An arginine stands on a loop just past a short β-strand of this target, a DNA-binding protein from Streptomyces, and both chains of the starting antibody Fv gather around it.

Target: MSARLLSIPAVAAALDVNRRTVYRFIAAGELPVVDLRTGVGRSRVRVPAAGLEEFITGRSVTVSRPRC

Starting Fv: VH: QVQLVQSGAEVKKPGSSVKVSCKASGGSIRNLLISWVRQAPGQGLEWMGWIYPLLGAENYAQKFQGRVIITADESSNTAYMELNSLKSEDTAVYYCAKGEVTVPRKRTYRIEGIFGIWGQGTMVTVSS VL: DIVLTQTPLSLPVSLGDQASISCRSSQSILYSNGNTSLHWYLQKPGQSPKLLIYKVSNRASGVPDRFSGSGSGTDFTLKISRVEAEDLGVYFCSQLTSDLRVTFGAGTKLELK

This is the structural model for those sequences.
Amino acid sequence: MSARLLSIPAVAAALDVNRRTVYRFIAAGELPVVDLRTGVGRSRVRVPAAGLEEFITGRSVTVSRPRC
Amino acid sequence: QVQLVQSGAEVKKPGSSVKVSCKASGGSIRNLLISWVRQAPGQGLEWMGWIYPLLGAENYAQKFQGRVIITADESSNTAYMELNSLKSEDTAVYYCAKGEVTVPRKRTYRIEGIFGIWGQGTMVTVSS
Amino acid sequence: DIVLTQTPLSLPVSLGDQASISCRSSQSILYSNGNTSLHWYLQKPGQSPKLLIYKVSNRASGVPDRFSGSGSGTDFTLKISRVEAEDLGVYFCSQLTSDLRVTFGAGTKLELK
Repeated sequence: MSARLLSIPAVAAALDVNRRTVYRFIAAGELPVVDLRTGVGRSRVRVPAAGLEEFITGRSVTVSRPRC
Repeated sequence: QVQLVQSGAEVKKPGSSVKVSCKASGGSIRNLLISWVRQAPGQGLEWMGWIYPLLGAENYAQKFQGRVIITADESSNTAYMELNSLKSEDTAVYYCAKGEVTVPRKRTYRIEGIFGIWGQGTMVTVSS
Repeated sequence: DIVLTQTPLSLPVSLGDQASISCRSSQSILYSNGNTSLHWYLQKPGQSPKLLIYKVSNRASGVPDRFSGSGSGTDFTLKISRVEAEDLGVYFCSQLTSDLRVTFGAGTKLELK
């Protein structure tokens, strides 16, 4: 899987939750983020696609490992 | 402490591919951001892309999107850069370099774009 | 992509001279949080590049204090207060964009008159 850096709206859509919930997961350390360093606040981060997949599998009966 | 040692020089024909290796020591490649930079003879530096295996993340310069594949193999502690459909303009020295990543808070990664450790370079010559 | 324009492309000097090298970006790289990812490298003949200055003005480990960096927005300068023989080579500036891509200036060759 090609690694991608997902926007917060894209993550919210993939999880079927609002953006506020995604930010809560980030604040709790449940989703990893890359800091883009170009703005203020939460719009300045991206979620690695592999990190989102790890998050999803950690909340299901099927265990998956980050990429490779 | 970390050191990067690259594979030897290569001579290639137009239309072929090349895969240059970058073996890390003094640290696990999983925890390293590895960038690839090339330099044509007498020319400047041209960034190609980076890989950061810890996050499963990679990025490419727009010019090379679709032609370059950057990978990392944790078992051999080696990063690779593969450039396809070679032309004479691809004749260059290819460097790997370790990029700085800081972690200002838990699971927040800041890619700094600072390259403090470089491999020795690999000359790739593309000629008919 | 952001273009970095270095001037001059060639800078002939005598040992002991002060040298000044300019790097200009095609658009401001001063971000709203105050960050500027502008860095300088020296490549000596036959060698890999070596980091000199990071984030505009911070000297890398082992870099003598005769090297200093300054600037903001679009205009950045590297100064060498007294050029020594080991300072000869090609100087490159670089930057990191908000989409995490790197570009380099074309280089400035510091050479003896």

All structures and binding effects here are computed estimates that experiments would have to confirm. Numbering runs sequentially along each chain.

The arginine is target R37, which forms a salt bridge with VH E112 and lies against VL Y31 and N35. In CDR-H3, VH R107 and Y109 pair their backbones with the target's V33–D35 strand, while VH R107 and R110 form salt bridges with target E54 and D35, respectively. VH L55 rests on target P48, and VL L100 on target L36. Each mutant is compared with the parent sequence, meaning the best design so far.

VH L55Y+G56I+T108K+R110Q is predicted to weaken binding greatly. The mutant has no reliable pose, so we can only reason from the parent. Bulkier residues at 55 and 56 may crowd target P48 and A50, lysine brings charge beside target V33, and glutamine cannot form the salt bridge with target D35.

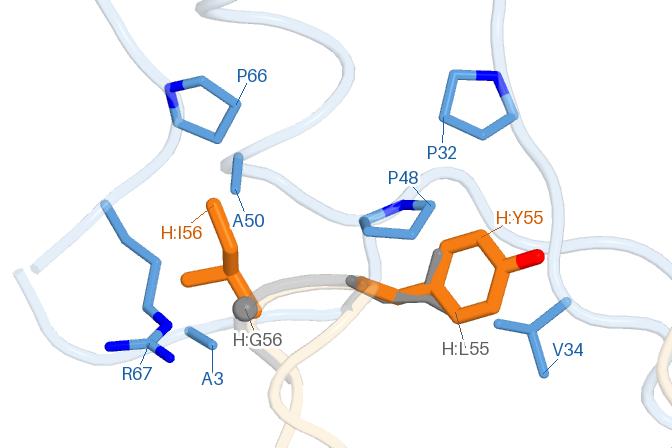
VH L55Y+G56I overlaid on the parent pose near target P48 and A50, with old side chains gray, new ones orange and target residues blue. These views use one predicted model apiece and draw its polar contacts as dashes; some don't hold up in repeat predictions, and the text doesn't count them.

Once VH P53G+E58M and VL Y31H are introduced, modelled binding is about the same. Position 53 has no lasting contact either way, and 58 merely brushes target A3 instead of S2. The histidine gives up the tyrosine's packing on target R37 and T38, a loss that is either cheap or offset here.

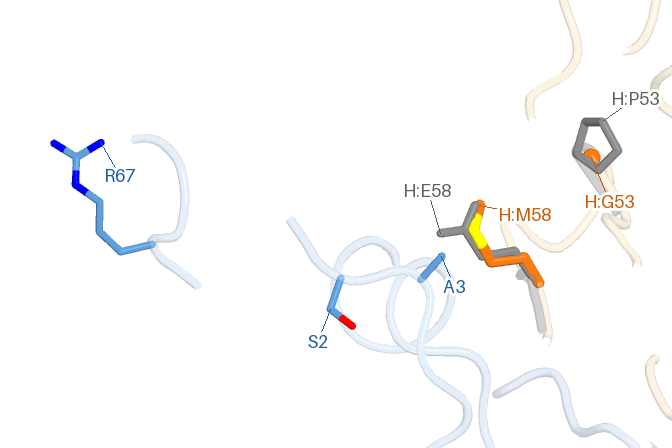
VH E58M+P53G near target S2, A3 and R67.

With VH R107N, predicted binding is down, and the pose becomes uncertain. The arginine hydrogen-bonds to the backbone of target G29 and E30, lies along P32 and reaches E54. Asparagine is probably too short for that network, and it lacks the charge.

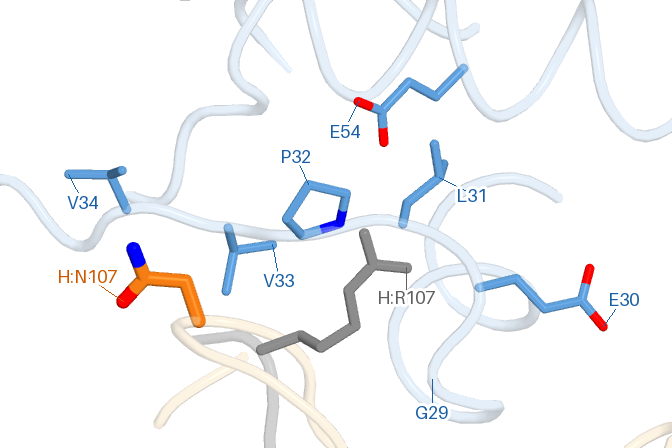
VH R107N near target G29, E30, P32 and E54.

VL Y31S+S37Y+L100K sharply weakens computed binding, leaving no trustworthy pose. Serine removes the ring beside target R37, and lysine puts a charge where leucine met target L36. The new tyrosine also adds bulk at a position without regular contact. Any of these could contribute.

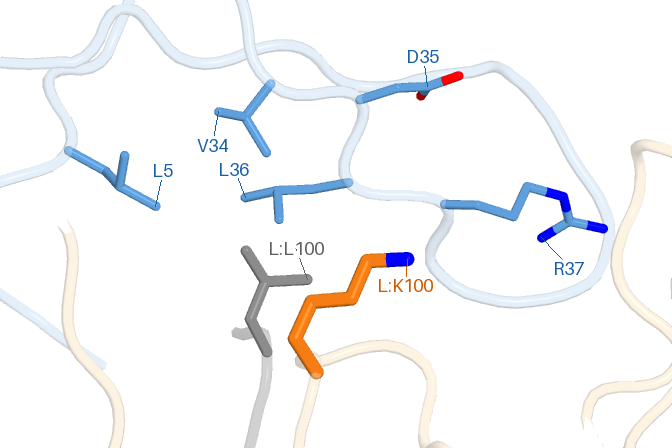
VL L100K near target V34, L36 and R37.

Given VH Y109H+R110K and VL N33L, the Fv becomes a much weaker binder in prediction, with no dependable pose. Histidine could in principle keep the backbone pairing and lysine the charge, so side-chain shape may matter along the strand. However, the leucine introduced near target R37 could equally be responsible.

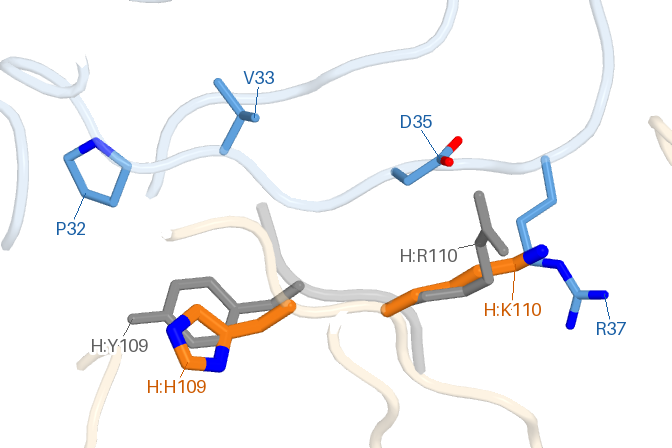
VH Y109H+R110K overlaid on the parent pose near target V33, D35 and R37.

For VH P53E, predicted binding falls steeply and the pose is unresolved. The proline has no consistent target contact, so contacts do not explain this. Since glycine was tolerated in a combination, I suspect CDR-H2 has trouble accommodating a larger, charged group here.

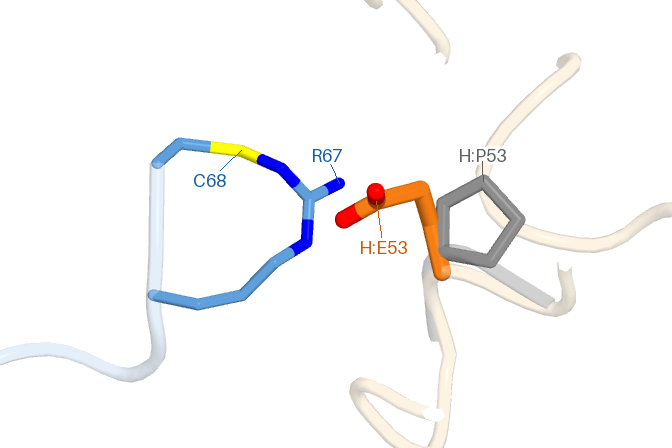
VH P53E overlaid on the parent pose near target R67 and C68.

VH P53S+A57L with VL Y31H is expected to weaken binding severely, again without a credible pose. The histidine already appeared in a neutral mutant, which points tentatively to CDR-H2. There, serine replaces the proline and leucine enlarges an alanine that grazed target L5, but their effects cannot be separated.

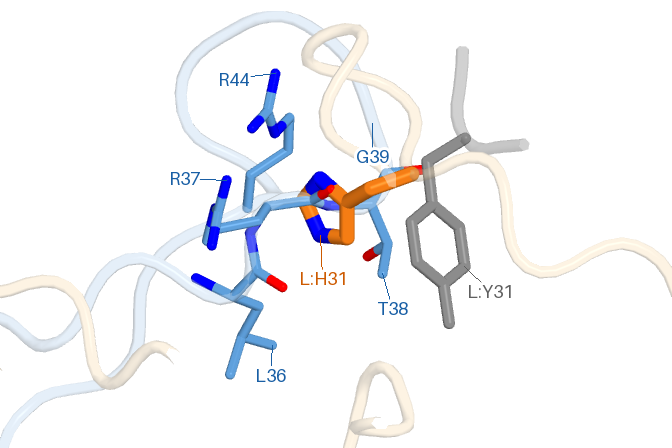
VL Y31H overlaid on the parent pose near target R37 and T38.

Once VH R107G+E112Y and VL Y31D+T36Y are in place, the modelled binder is far weaker and cannot be placed reliably. Together they remove the arginine's side-chain network, the salt bridge to target R37 and the ring packed against it, plausibly undermining both ends of the interface.

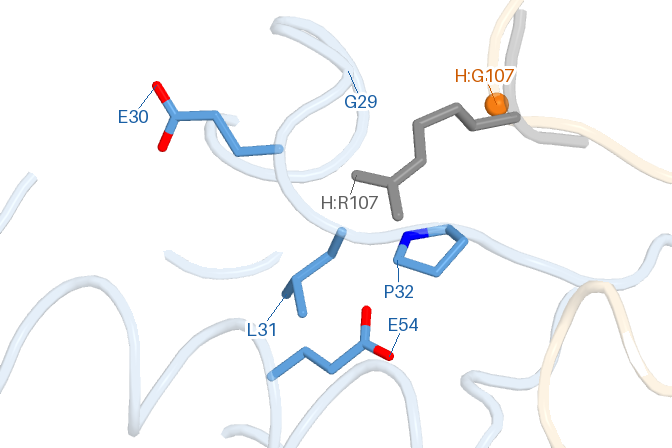
VH R107G near target G29, E30, P32 and E54.

With VH A57L+E58D and VL Y31F, predicted binding is far above the parent's. Where alanine hardly reached target L5, leucine now packs against R4, L5 and P48. The aspartate only skims target M1 and S2, the phenylalanine keeps R37 but loses T38, and VH I111 leaves target V34. The added hydrophobic packing is the likeliest benefit, although A57L is never tested alone and also appeared in the weaker P53S mutant. This becomes the parent sequence.

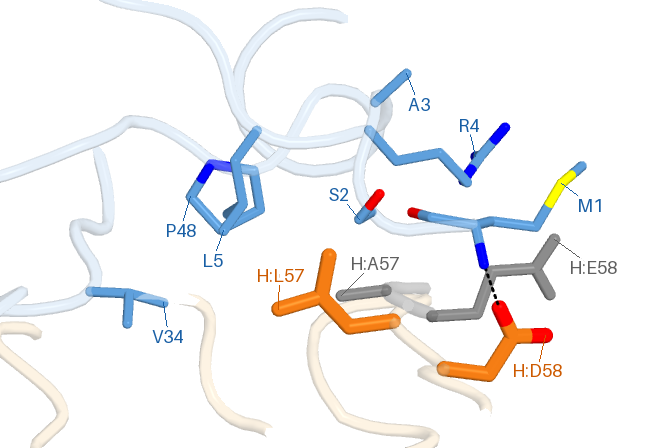
VH A57L+E58D near target S2, R4, L5 and P48.

VH R107M greatly weakens predicted binding. Methionine keeps the backbone pairing with target V33 but loses the hydrogen bonds to G29 and E30 and the packing on G29 and P32. The pose shifts, and VH L57 comes off target P48. Taken with asparagine, this suggests that the position needs both length and the guanidinium group.

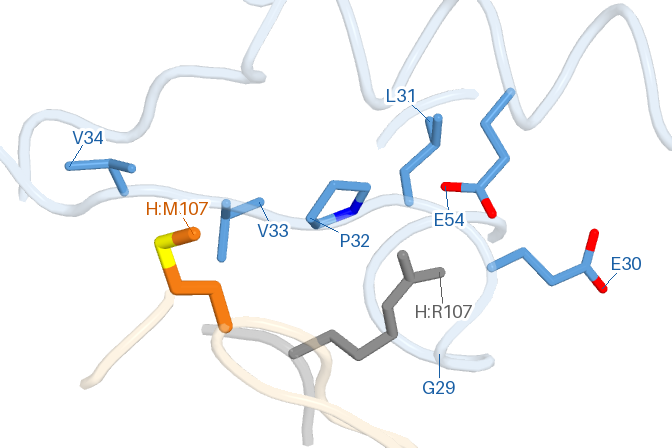
VH R107M near target G29, E30, P32 and V33.

After VH K106R and VL F31Y+N33D+N35D, the Fv is a tighter binder in the model. VL D35 makes a new salt bridge with target R37, VL D33 packs against it, and the restored tyrosine keeps a ring there. Acidic groups should suit a spot where VH R110 and VL K55 crowd the arginine with positive charge. Meanwhile, VH R106 hydrogen-bonds to the backbone of target A28, where lysine only packed on G29, and VH R110 gains packing on target D35. The credit cannot be divided, and all four mutations carry forward.

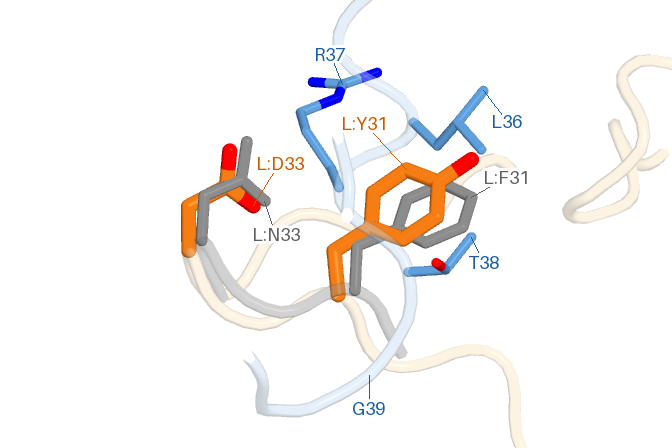
VL F31Y+N33D near target R37 and T38.

For VL R101L, computed binding is up again. Neither side chain touches the target consistently, and the only new contact is VL S32 against target T38. The effect is presumably indirect, perhaps through the shape of CDR-L3 or reduced positive charge. The leucine joins the parent sequence.

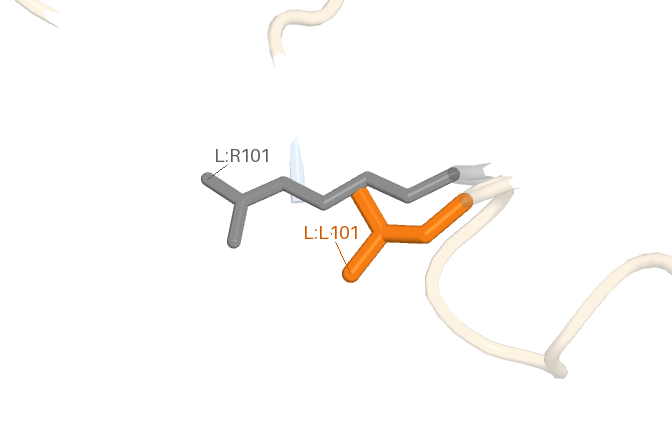
Close-up of VL R101L, with no target residue near enough to be drawn.

VH L55N+L57N with VL L100I is predicted to weaken binding substantially. Both asparagines still touch target P48, but 57 loses R4, and polar amides are probably poor partners for the L5 and P48 patch. The isoleucine stays on target L36. Elsewhere, VH D58 picks up target R4, while VL S32 loses a hydrogen bond and its packing on the R37–T38 loop, and VL D99 leaves target M1.

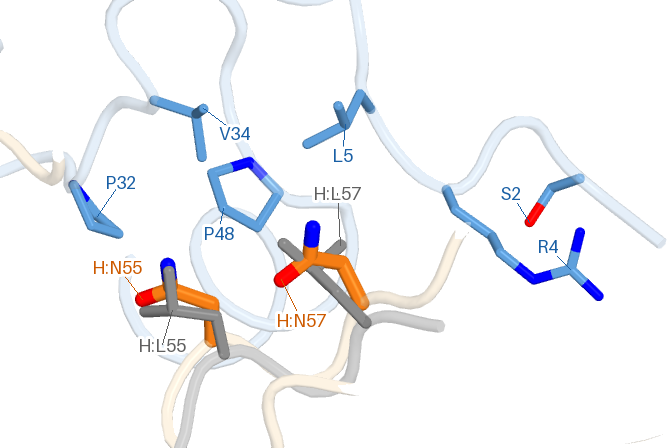
VH L57N+L55N near target R4, L5 and P48.

Once VH D58E and VL D33N+T97D+S98L are introduced, expected binding is much weaker. The glutamate trades a backbone hydrogen bond with target S2 for a salt bridge to R4, and the leucine packs on target R37 and T38. Yet VL S32 exchanges its hydrogen bonds with the R37 backbone for one to T38, and VH R110 loses packing on target D35. VL N33 keeps its contact without the charge, and VL D97 has no steady partner. The leucine may be displacing the loop, so that the new contacts cost better ones.

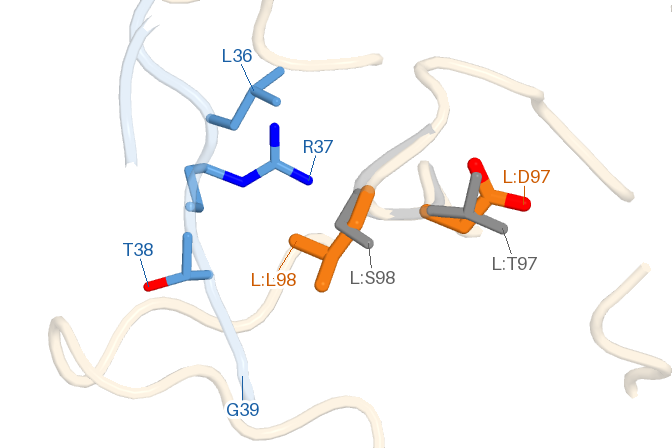
VL S98L+T97D near target L36, R37 and T38.

With VH T108S+R110V and VL S32R+D33N, predicted binding is down against the parent. The new VL arginine reaches target R42 and S43 and hydrogen-bonds to both. But valine gives up the salt bridge to target D35, serine hardly meets V33, and asparagine loosens from R37. Those losses apparently outweigh the extra reach.

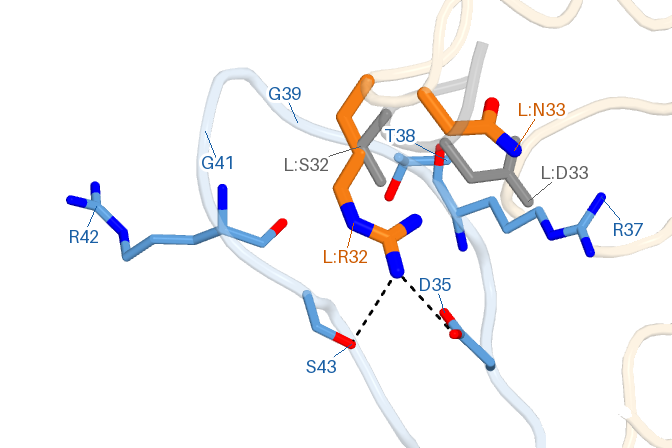
VL S32R+D33N near target R37, R42 and S43.

The best design overall carries VH A57L+E58D+K106R and VL N33D+N35D+R101L. It is predicted to bind far better than the starting Fv, with a confidently modelled interface.

Final Fv: VH: QVQLVQSGAEVKKPGSSVKVSCKASGGSIRNLLISWVRQAPGQGLEWMGWIYPLLGLDNYAQKFQGRVIITADESSNTAYMELNSLKSEDTAVYYCAKGEVTVPRRRTYRIEGIFGIWGQGTMVTVSS VL: DIVLTQTPLSLPVSLGDQASISCRSSQSILYSDGDTSLHWYLQKPGQSPKLLIYKVSNRASGVPDRFSGSGSGTDFTLKISRVEAEDLGVYFCSQLTSDLLVTFGAGTKLELK

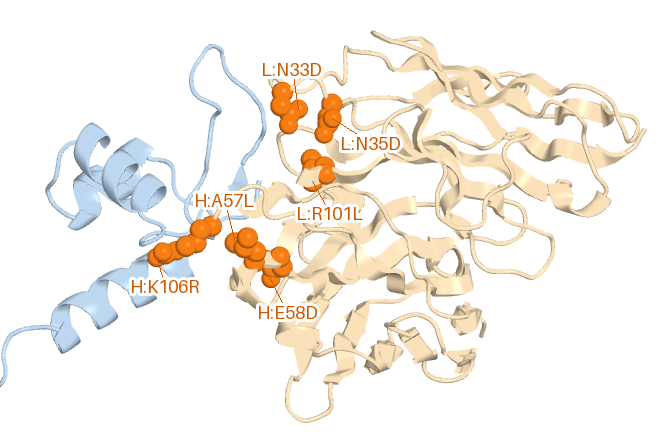
The final complex, with the target pale blue, the Fv pale orange and side chains that differ from the start as orange spheres.

For this target, the predictions favor a CDR-H3 that pairs its backbone with the V33–D35 strand and keeps arginine at VH 107, the best-supported requirement. Arginines also suit VH 106, beside the target A28 backbone, and VH 110, opposite target D35. Around target R37, they favor the acidic VH E112, VL D33 and VL D35, with an aromatic ring at VL 31 and VL S32 bonded to the loop backbone. Leucines suit VH 55 and 57 over the target's L5 and P48 patch, VL 100 against target L36 and, indirectly, VL 101.

The models argue against replacing VH R107 or putting glutamate at VH 53. More tentatively, since these changes came in groups, they disfavor polar residues on the hydrophobic patches, bulk at VL 98, and new peripheral contacts gained at the expense of those with target D35 and R37.